# Designing a minibinder against the Cerberus CTCK domain

The target is the CTCK domain of Cerberus from Xenopus tropicalis, and the site on it consists almost entirely of β-strands. A binder here faces two chemical demands at once. It has to meet exposed backbone groups with well-aligned hydrogen bonds, and it has to cover the nonpolar side chains beside them without burying a charge that has no partner.

Target sequence: CKTLPFTQNIVHENCDRMVIQNNLCFGKCISLHVPNQQDRRNTCAHCLPSKFTLNHLALNCTGSNNVVKVVMMVEECACEAHKNN

Starting binder, 80 residues: SKYSVSEIENMTFEEAAPFLQEIVDEEVEDVDLKKAQEAVVKLLKKNGITVDKPFAFEEMTIIDLPNILKFMVFNEKLNQ

The two are predicted to dock like this:
């Protein structure tokens, strides 16, 4: 379970493009140890954001406006068990 | 086949996420994972998102794809 960096273009009409870098989560989570013998009914673990912040980006715009975009910035990824109800 | 993953690149994130989630939930075996990954990379690119190392998608499973798109949907909704 890993982070993968990517580049985002933050675009809004009549505003300068802003380029940022963020992370997404991916990768195998093969082994969540379950103390039970139910290995054939394995809990599927998903690689998901475990730590993140919300970034507020002020765009440079023509005309009337203060445009702010909010982006979730992923800092850490961890395996999370997929649970049946 | 019922699940044409090449169509993903023409979807919105909100359309593609549940489409891929259904493929995961139904355990569809004949899905071309490489083709699905390529379609997702193209969809991301159309939306201004460039993955720095696209070949790292070789380490991804079919489970990762809907989760990536759900993350993108969440980010879009933050700006409502």
């Amino acid at each position: 379970c890993k982070t993968l960096p990517f580049t985002q273009n933050i675009v809004h009409e009549n505003c300068d493009r802003m380029v940022i870098q963020n992370n997404l989560c991916f990768g195998k989570c093969i082994s969540l140890h379950v103390p039970n013998q139910q290995d054939r009914r394995n809990t599927c673990a998903h690689c998901l954001p475990s730590k993140f912040t919300l970034n507020h980006l002020a765009l440079n715009c023509t005309g009337s406006n203060n445009v702010v975009k909010v982006v979730m910035m992923v800092e850490e990824c961890a395996c999370e068990a997929h649970k049946n109800n | 086949s019922k699940y044409s993953v090449s169509e993903i690149e023409n979807m919105t994130f909100e359309e593609a996420a549940p489409f891929l989630q259904e493929i995961v939930d139904e355990e569809v075996e004949d899905v071309d994972l490489k083709k699905a990954q390529e379609a997702v990379v193209k969809l991301l690119k159309k939306n201004g998102i460039t993955v720095d190392k696209p070949f790292a998608f070789e380490e991804m499973t079919i489970i990762d794809l809907p989760n990536i798109l759900k993350f993108m949907v969440f980010n879009e909704k933050l700006n409502q």

All structures and binding outcomes described here come from computation, and none from experiment.

In the starting model, binder residues 48 to 52 run alongside target P5, T7 and N9, pairing backbone to backbone. The binder's fourth helix and the following loop lie against target K2, L4 and F26. Its fifth helix stretches from target H46, past L24 and F6, to the segment from K69 to V74.

Each trial makes two substitutions in the binder and is compared with the reference, the best design up to that point. The starting design is the first reference.

## The paired strand and the fifth helix

Trial 1, K53Y with M72A, gives a poorer predicted binder than the reference. Binder K53 only grazes target L4, and the tyrosine settles against it more fully. Alanine at 72, however, is too short to reach target F6 as the methionine does, and binder N67 also loses its hydrogen bond to target H46. Uncovering part of F6 plausibly costs more than the tyrosine gains.

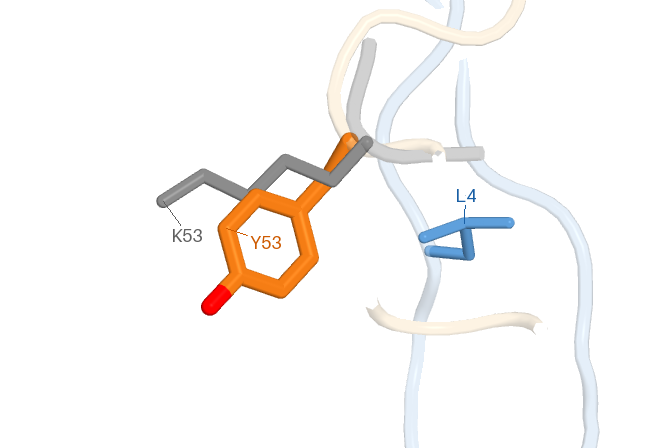
Binder K53Y beside target L4, with the old side chain in gray, the new one in orange and the target in blue. Only one of the repeated predictions is pictured each time, with dashes for its possible hydrogen bonds; the text counts only contacts that most of the models share.

Trial 2 combines G48K and I63R, and the variant is predicted to bind much more weakly. Binder G48 hydrogen bonds through its backbone to target N9, whereas lysine merely brushes that end of the strand. Arginine at 63 keeps the isoleucine's contact with target H46 and adds a hydrogen bond to the backbone of target A45. A salt bridge also forms between binder E15 and target K28, but binder F57, F71 and L78 lose nonpolar contacts with target L4, F6 and V71, respectively. The new polar links apparently cannot make up for looser pairing and packing.

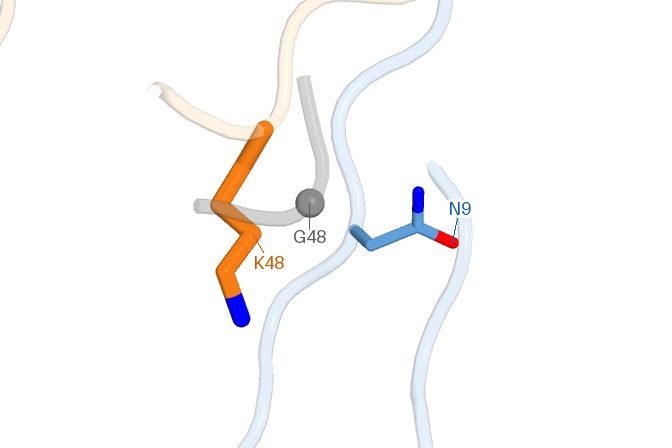
Binder G48K next to target N9.

With K53E and I63A, trial 3 scores about level with the reference. Glutamate at 53 stays at the fringe of the interface, near target L4 and P5. Alanine at 63 gives up the contact with target H46, and the hydrogen bond from binder N67 to that histidine goes too. This suggests that the contacts at H46 contribute little.

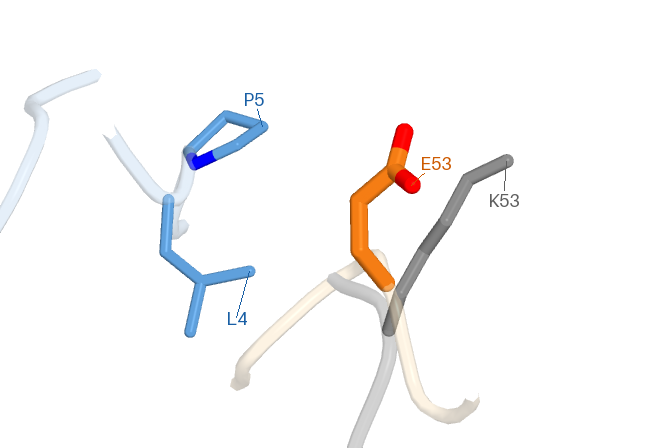
Binder K53E near target L4 and P5.

## Around target F26 and H46

In trial 4, E59F and D64V together are predicted to impair binding severely. In the reference, binder E59 forms a salt bridge with target K2, while binder D64 rests against target F26 and hydrogen bonds to the backbone of G27. Neither nonpolar replacement can make those polar links, which may explain the loss. The variant cannot be placed reliably on the target, so its new contacts are unknown.

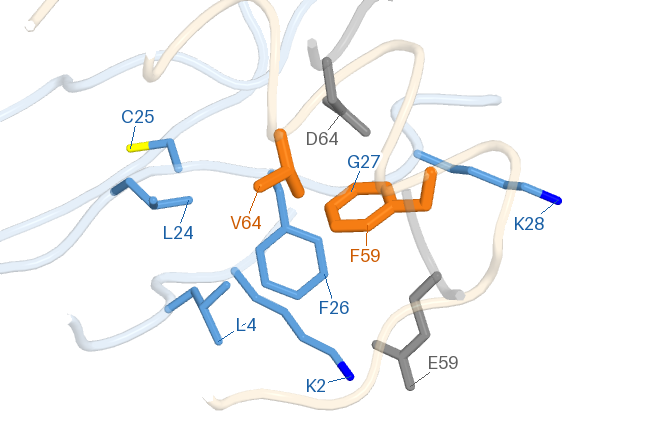
Binder D64V and E59F, with the variant overlaid on the earlier design's pose, near target K2, F26 and G27.

Trial 5 pairs K53E with N67R and leaves predicted binding essentially unchanged. Arginine at 67 preserves the hydrogen bond to target H46 and leans on that residue in place of target L48. Glutamate at 53 again only skims target L4. Two level results with K53E suggest that the sign of the charge there matters little.

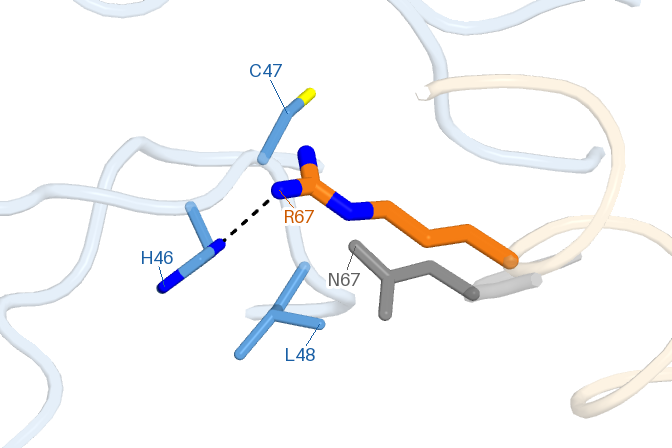
Binder N67R beside target H46, C47 and L48.

## Target F6, M72 and their neighbors

Trial 6 introduces I49G and N75D, and the result is expected to be a far weaker binder. No dependable model of the complex emerges. In the reference, binder I49 covers part of target F6, and binder N75 lies against target M72 and hydrogen bonds to its backbone. Glycine removes the nonpolar cover and makes a strand more flexible. Aspartate resembles asparagine in shape, but it is charged and its side chain cannot donate a hydrogen bond. Either change could be responsible.

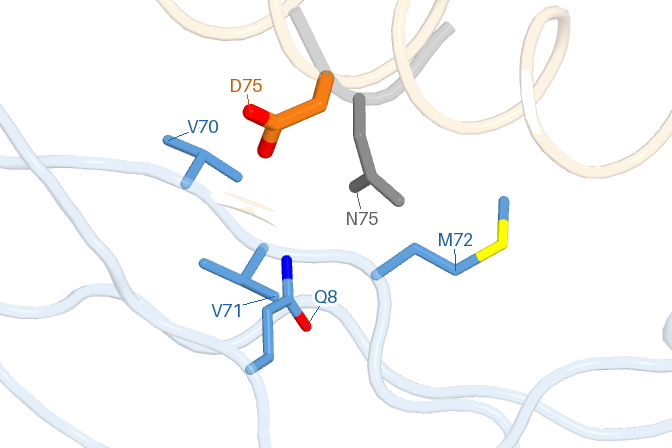
Binder N75D near target V70, V71 and M72.

The D64I and F71H variant of trial 7 scores far below the reference. Its position on the target is also uncertain. Binder F71 normally sits among target F6, M72 and V74, a greasy pocket likely to suit a smaller, more polar histidine poorly. Isoleucine at 64, like the earlier valine, cannot make the side-chain hydrogen bond to target G27, and both branched residues are modest helix formers.

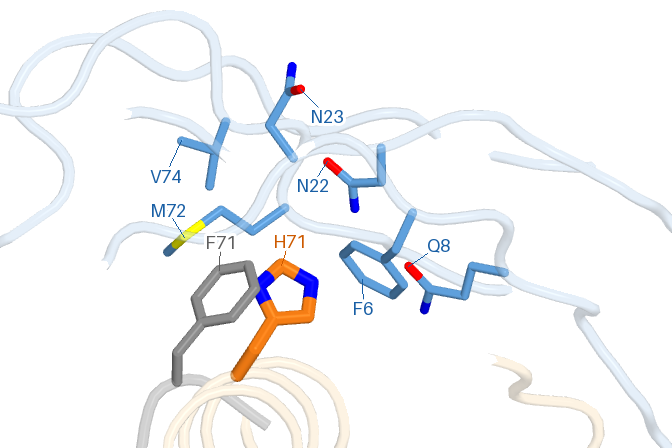
Binder F71H among target F6, M72 and V74.

Trial 8 makes the conservative substitutions I49L and E59D and is predicted to bind more weakly. Leucine at 49 keeps the contact with target F6 and also reaches Q8. Aspartate at 59 retains the salt bridge to target K2 and touches F26. These contacts do not explain the decline, although leucine generally favors a strand less than isoleucine does, and aspartate favors a helix less than glutamate.

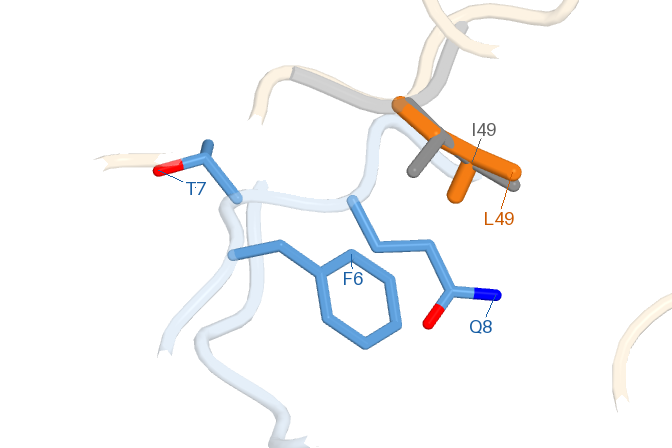
Binder I49L alongside target F6, T7 and Q8.

In trial 9, V51L and M72D yield a much poorer predicted binder. Leucine at 51 meets target L4 just as valine does, but aspartate at 72 has no lasting contact with the target. Binder D52 picks up target F6 and binder E59 picks up F26, while binder F57 and L78 come away from target L4 and V71. A likely cause is the exchange of a nonpolar partner for target F6 for a short, charged side chain, in line with trial 1.

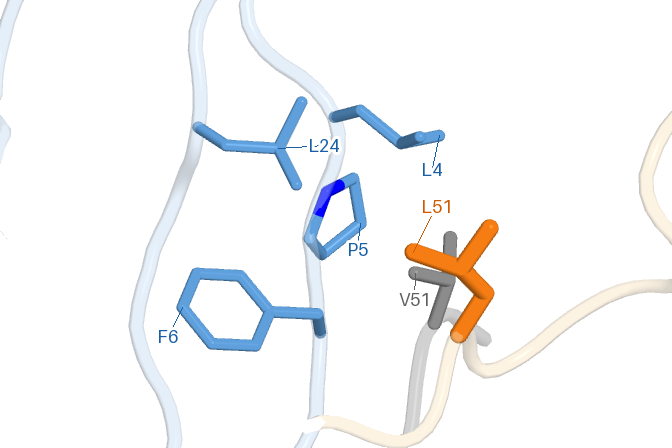
Binder V51L near target L4, P5, F6 and L24.

Trial 10, T61W plus N75F, is predicted to weaken binding greatly. The modelling settles on no trustworthy arrangement for this complex. Binder T61 has only a glancing contact with target K28, and tryptophan adds considerable bulk to its loop. Phenylalanine at 75 cannot supply the hydrogen bond to the backbone of target M72. Loss of that bond may be what this variant shares with trial 6.

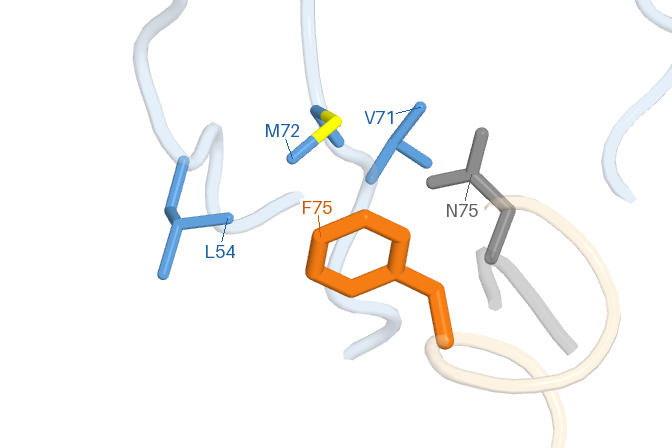
Binder N75F, with the variant superposed on the earlier design's pose, near target L54, V71 and M72.

## Target L24 and the ends of the paired strand

Combining I68L and L78Y in trial 11 produces a variant that scores well below the reference, by a large margin. Leucine at 68 still touches target L24. Binder L78 lies across target V70, V71 and M72, but tyrosine keeps only V70 of these and reaches toward target L54. Binder F71 trades target F6 for P49, binder D64 leaves target F26, and binder N79 shifts its hydrogen bonding from target V70 to K69. The spread of changes suggests that the fifth helix is seated less well.

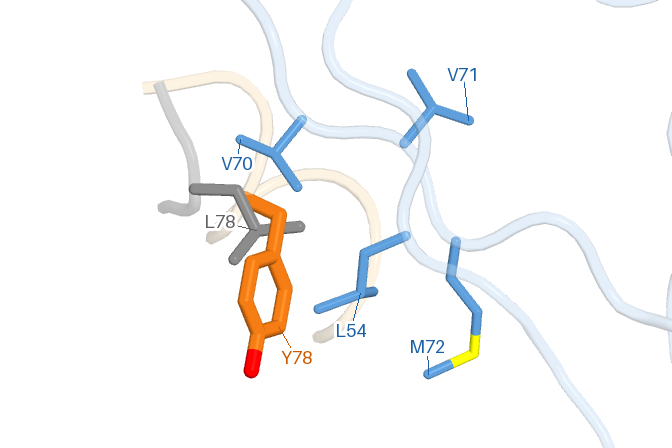
Binder L78Y near target L54, V70, V71 and M72.

Trial 12, with G48N and I68F, is expected to be a much weaker binder. Asparagine at 48 keeps the backbone pairing with target N9 and rests against it, though it loses the glycine's further hydrogen bond to that residue. Phenylalanine at 68 still meets target L24. Such small contact changes do not account for so large a drop. Glycine may allow a backbone shape that both lysine and asparagine strain, or position 68 may need the particular shape of isoleucine.

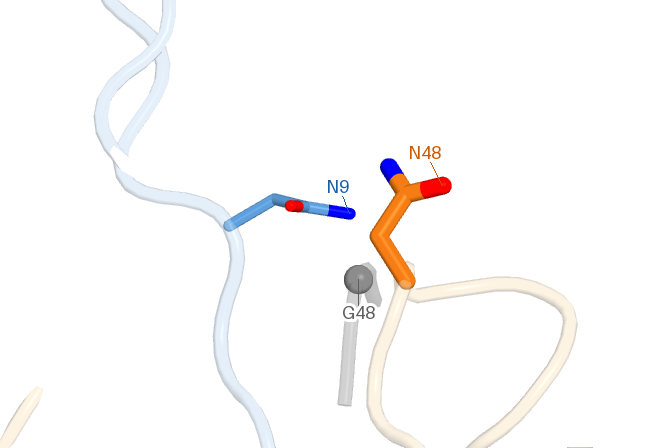
Binder G48N beside target N9.

Trial 13 brings in D52E and M72F and is predicted to improve binding. Glutamate at 52 keeps the backbone pairing and contact with target P5, but lacks the aspartate's hydrogen bond to target T7. Phenylalanine at 72 touches both target F6 and L24, where methionine reaches only F6. Binder G48 loses its further hydrogen bond to target N9, and binder L78 its contact with target V71. Broader nonpolar cover at 72 is a plausible source of the gain, although neither substitution is tested alone. Both are carried forward in the new reference.

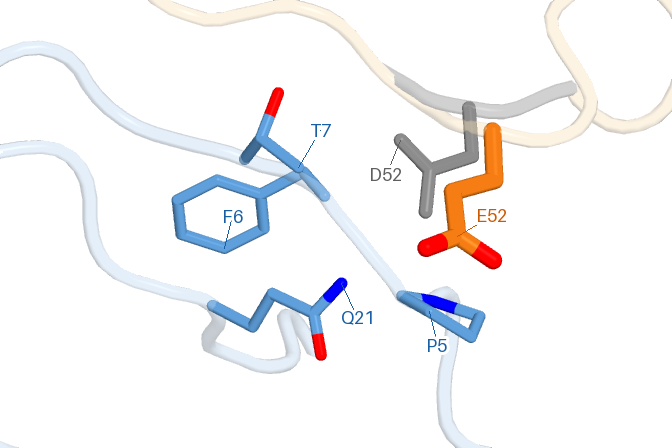
Binder D52E near target P5, F6 and T7.

## The margins and the face of the fifth helix

K46R and P66A make trial 14 a better predicted binder than this new reference. Neither binder position has a sustained contact with the target, before or after, and the only addition is a contact between binder E59 and target F26. The benefit may therefore be indirect. Proline lacks the backbone NH used in helical hydrogen bonding, so alanine could steady the fifth helix, though the arginine may contribute too. This variant becomes the reference.

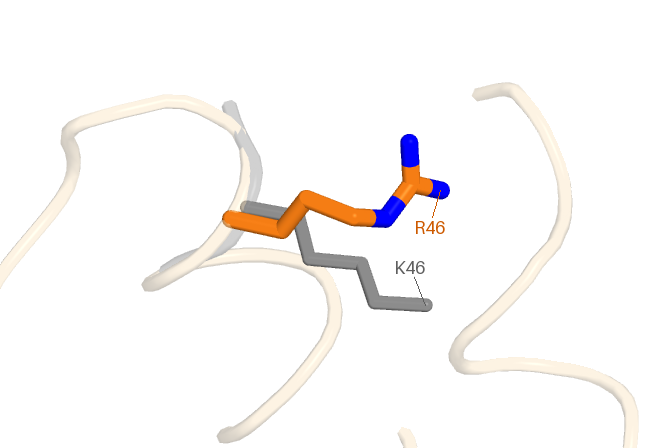
Binder K46R, with no target residue close enough to be drawn.

In trial 15, F72I and N75S are predicted to impair binding sharply. Isoleucine at 72 holds neither target F6 nor L24, so nonpolar character alone seems insufficient without reach. Serine at 75 loses the hydrogen bond to target M72 and only hovers near that strand. Binder F71 and N79 gain contacts with target P49 and V70, while binder I49 and E59 lose theirs with target Q8 and F26.

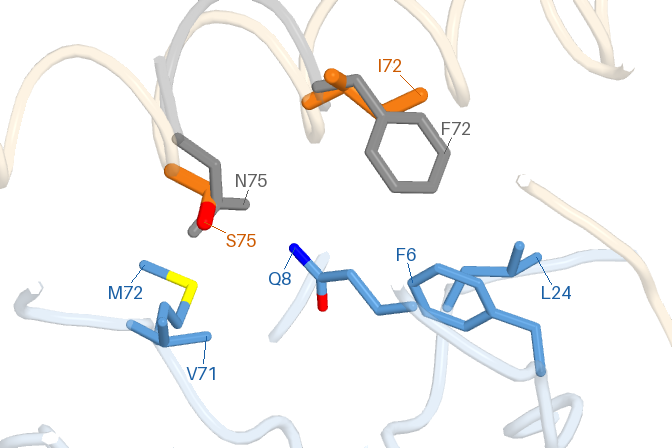
Binder N75S and F72I near target F6, L24, V71 and M72.

Trial 16, K53R with T61S, makes no appreciable difference to predicted binding. Arginine at 53 grazes target L4 as lysine does, and neither threonine nor serine at 61 engages the target. Binder F72 slips from target L24 at no evident cost, so that contact alone may not explain trial 13. The reference is retained.

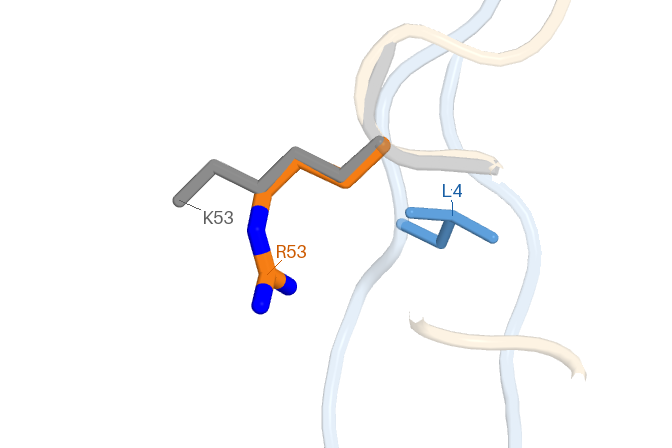
Binder K53R near target L4.

## What the target asks of a binder

The best design overall comes from trial 14. It carries K46R, D52E, P66A and M72F, scores above the starting design and has a confidently modelled interface.

Final binder: SKYSVSEIENMTFEEAAPFLQEIVDEEVEDVDLKKAQEAVVKLLKRNGITVEKPFAFEEMTIIDLANILKFFVFNEKLNQ

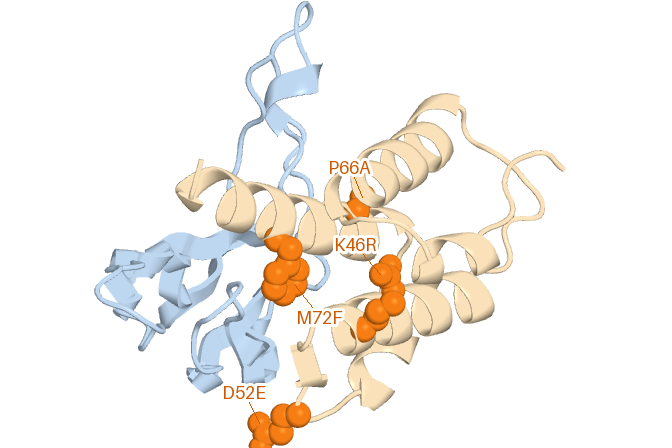
The final complex, with the target in pale blue, the binder in pale orange and the side chains that differ from the start as orange spheres.

Because the substitutions come in pairs, preferences at single positions are inferences. The predictions favor a binder strand paired with target P5, T7 and N9, with glycine at binder position 48 and the branched I49 and V51 covering target F6 and L4. Binder A56, F57 and M60 extend that cover over target L4 and F26.

On the binder's fifth helix, the predictions favor phenylalanine at 71 and 72 around target F6, isoleucine at 68 against target L24, leucine at 78 against target V70 and V71, and alanine over proline at 66. The favored polar anchors are binder E59 for target K2, and binder D64 and N75 for the backbone of target G27 and M72. Binder position 53 accepts either charge, and 61, 63 and 67 each tolerate at least some change.

The predictions argue against adding a side chain at binder position 48, putting short, branched or charged residues at 72, making 71 more polar or enlarging 78. They also disfavor replacing the side chains at 64 and 75 with ones that cannot keep their hydrogen bonds to the target's backbone.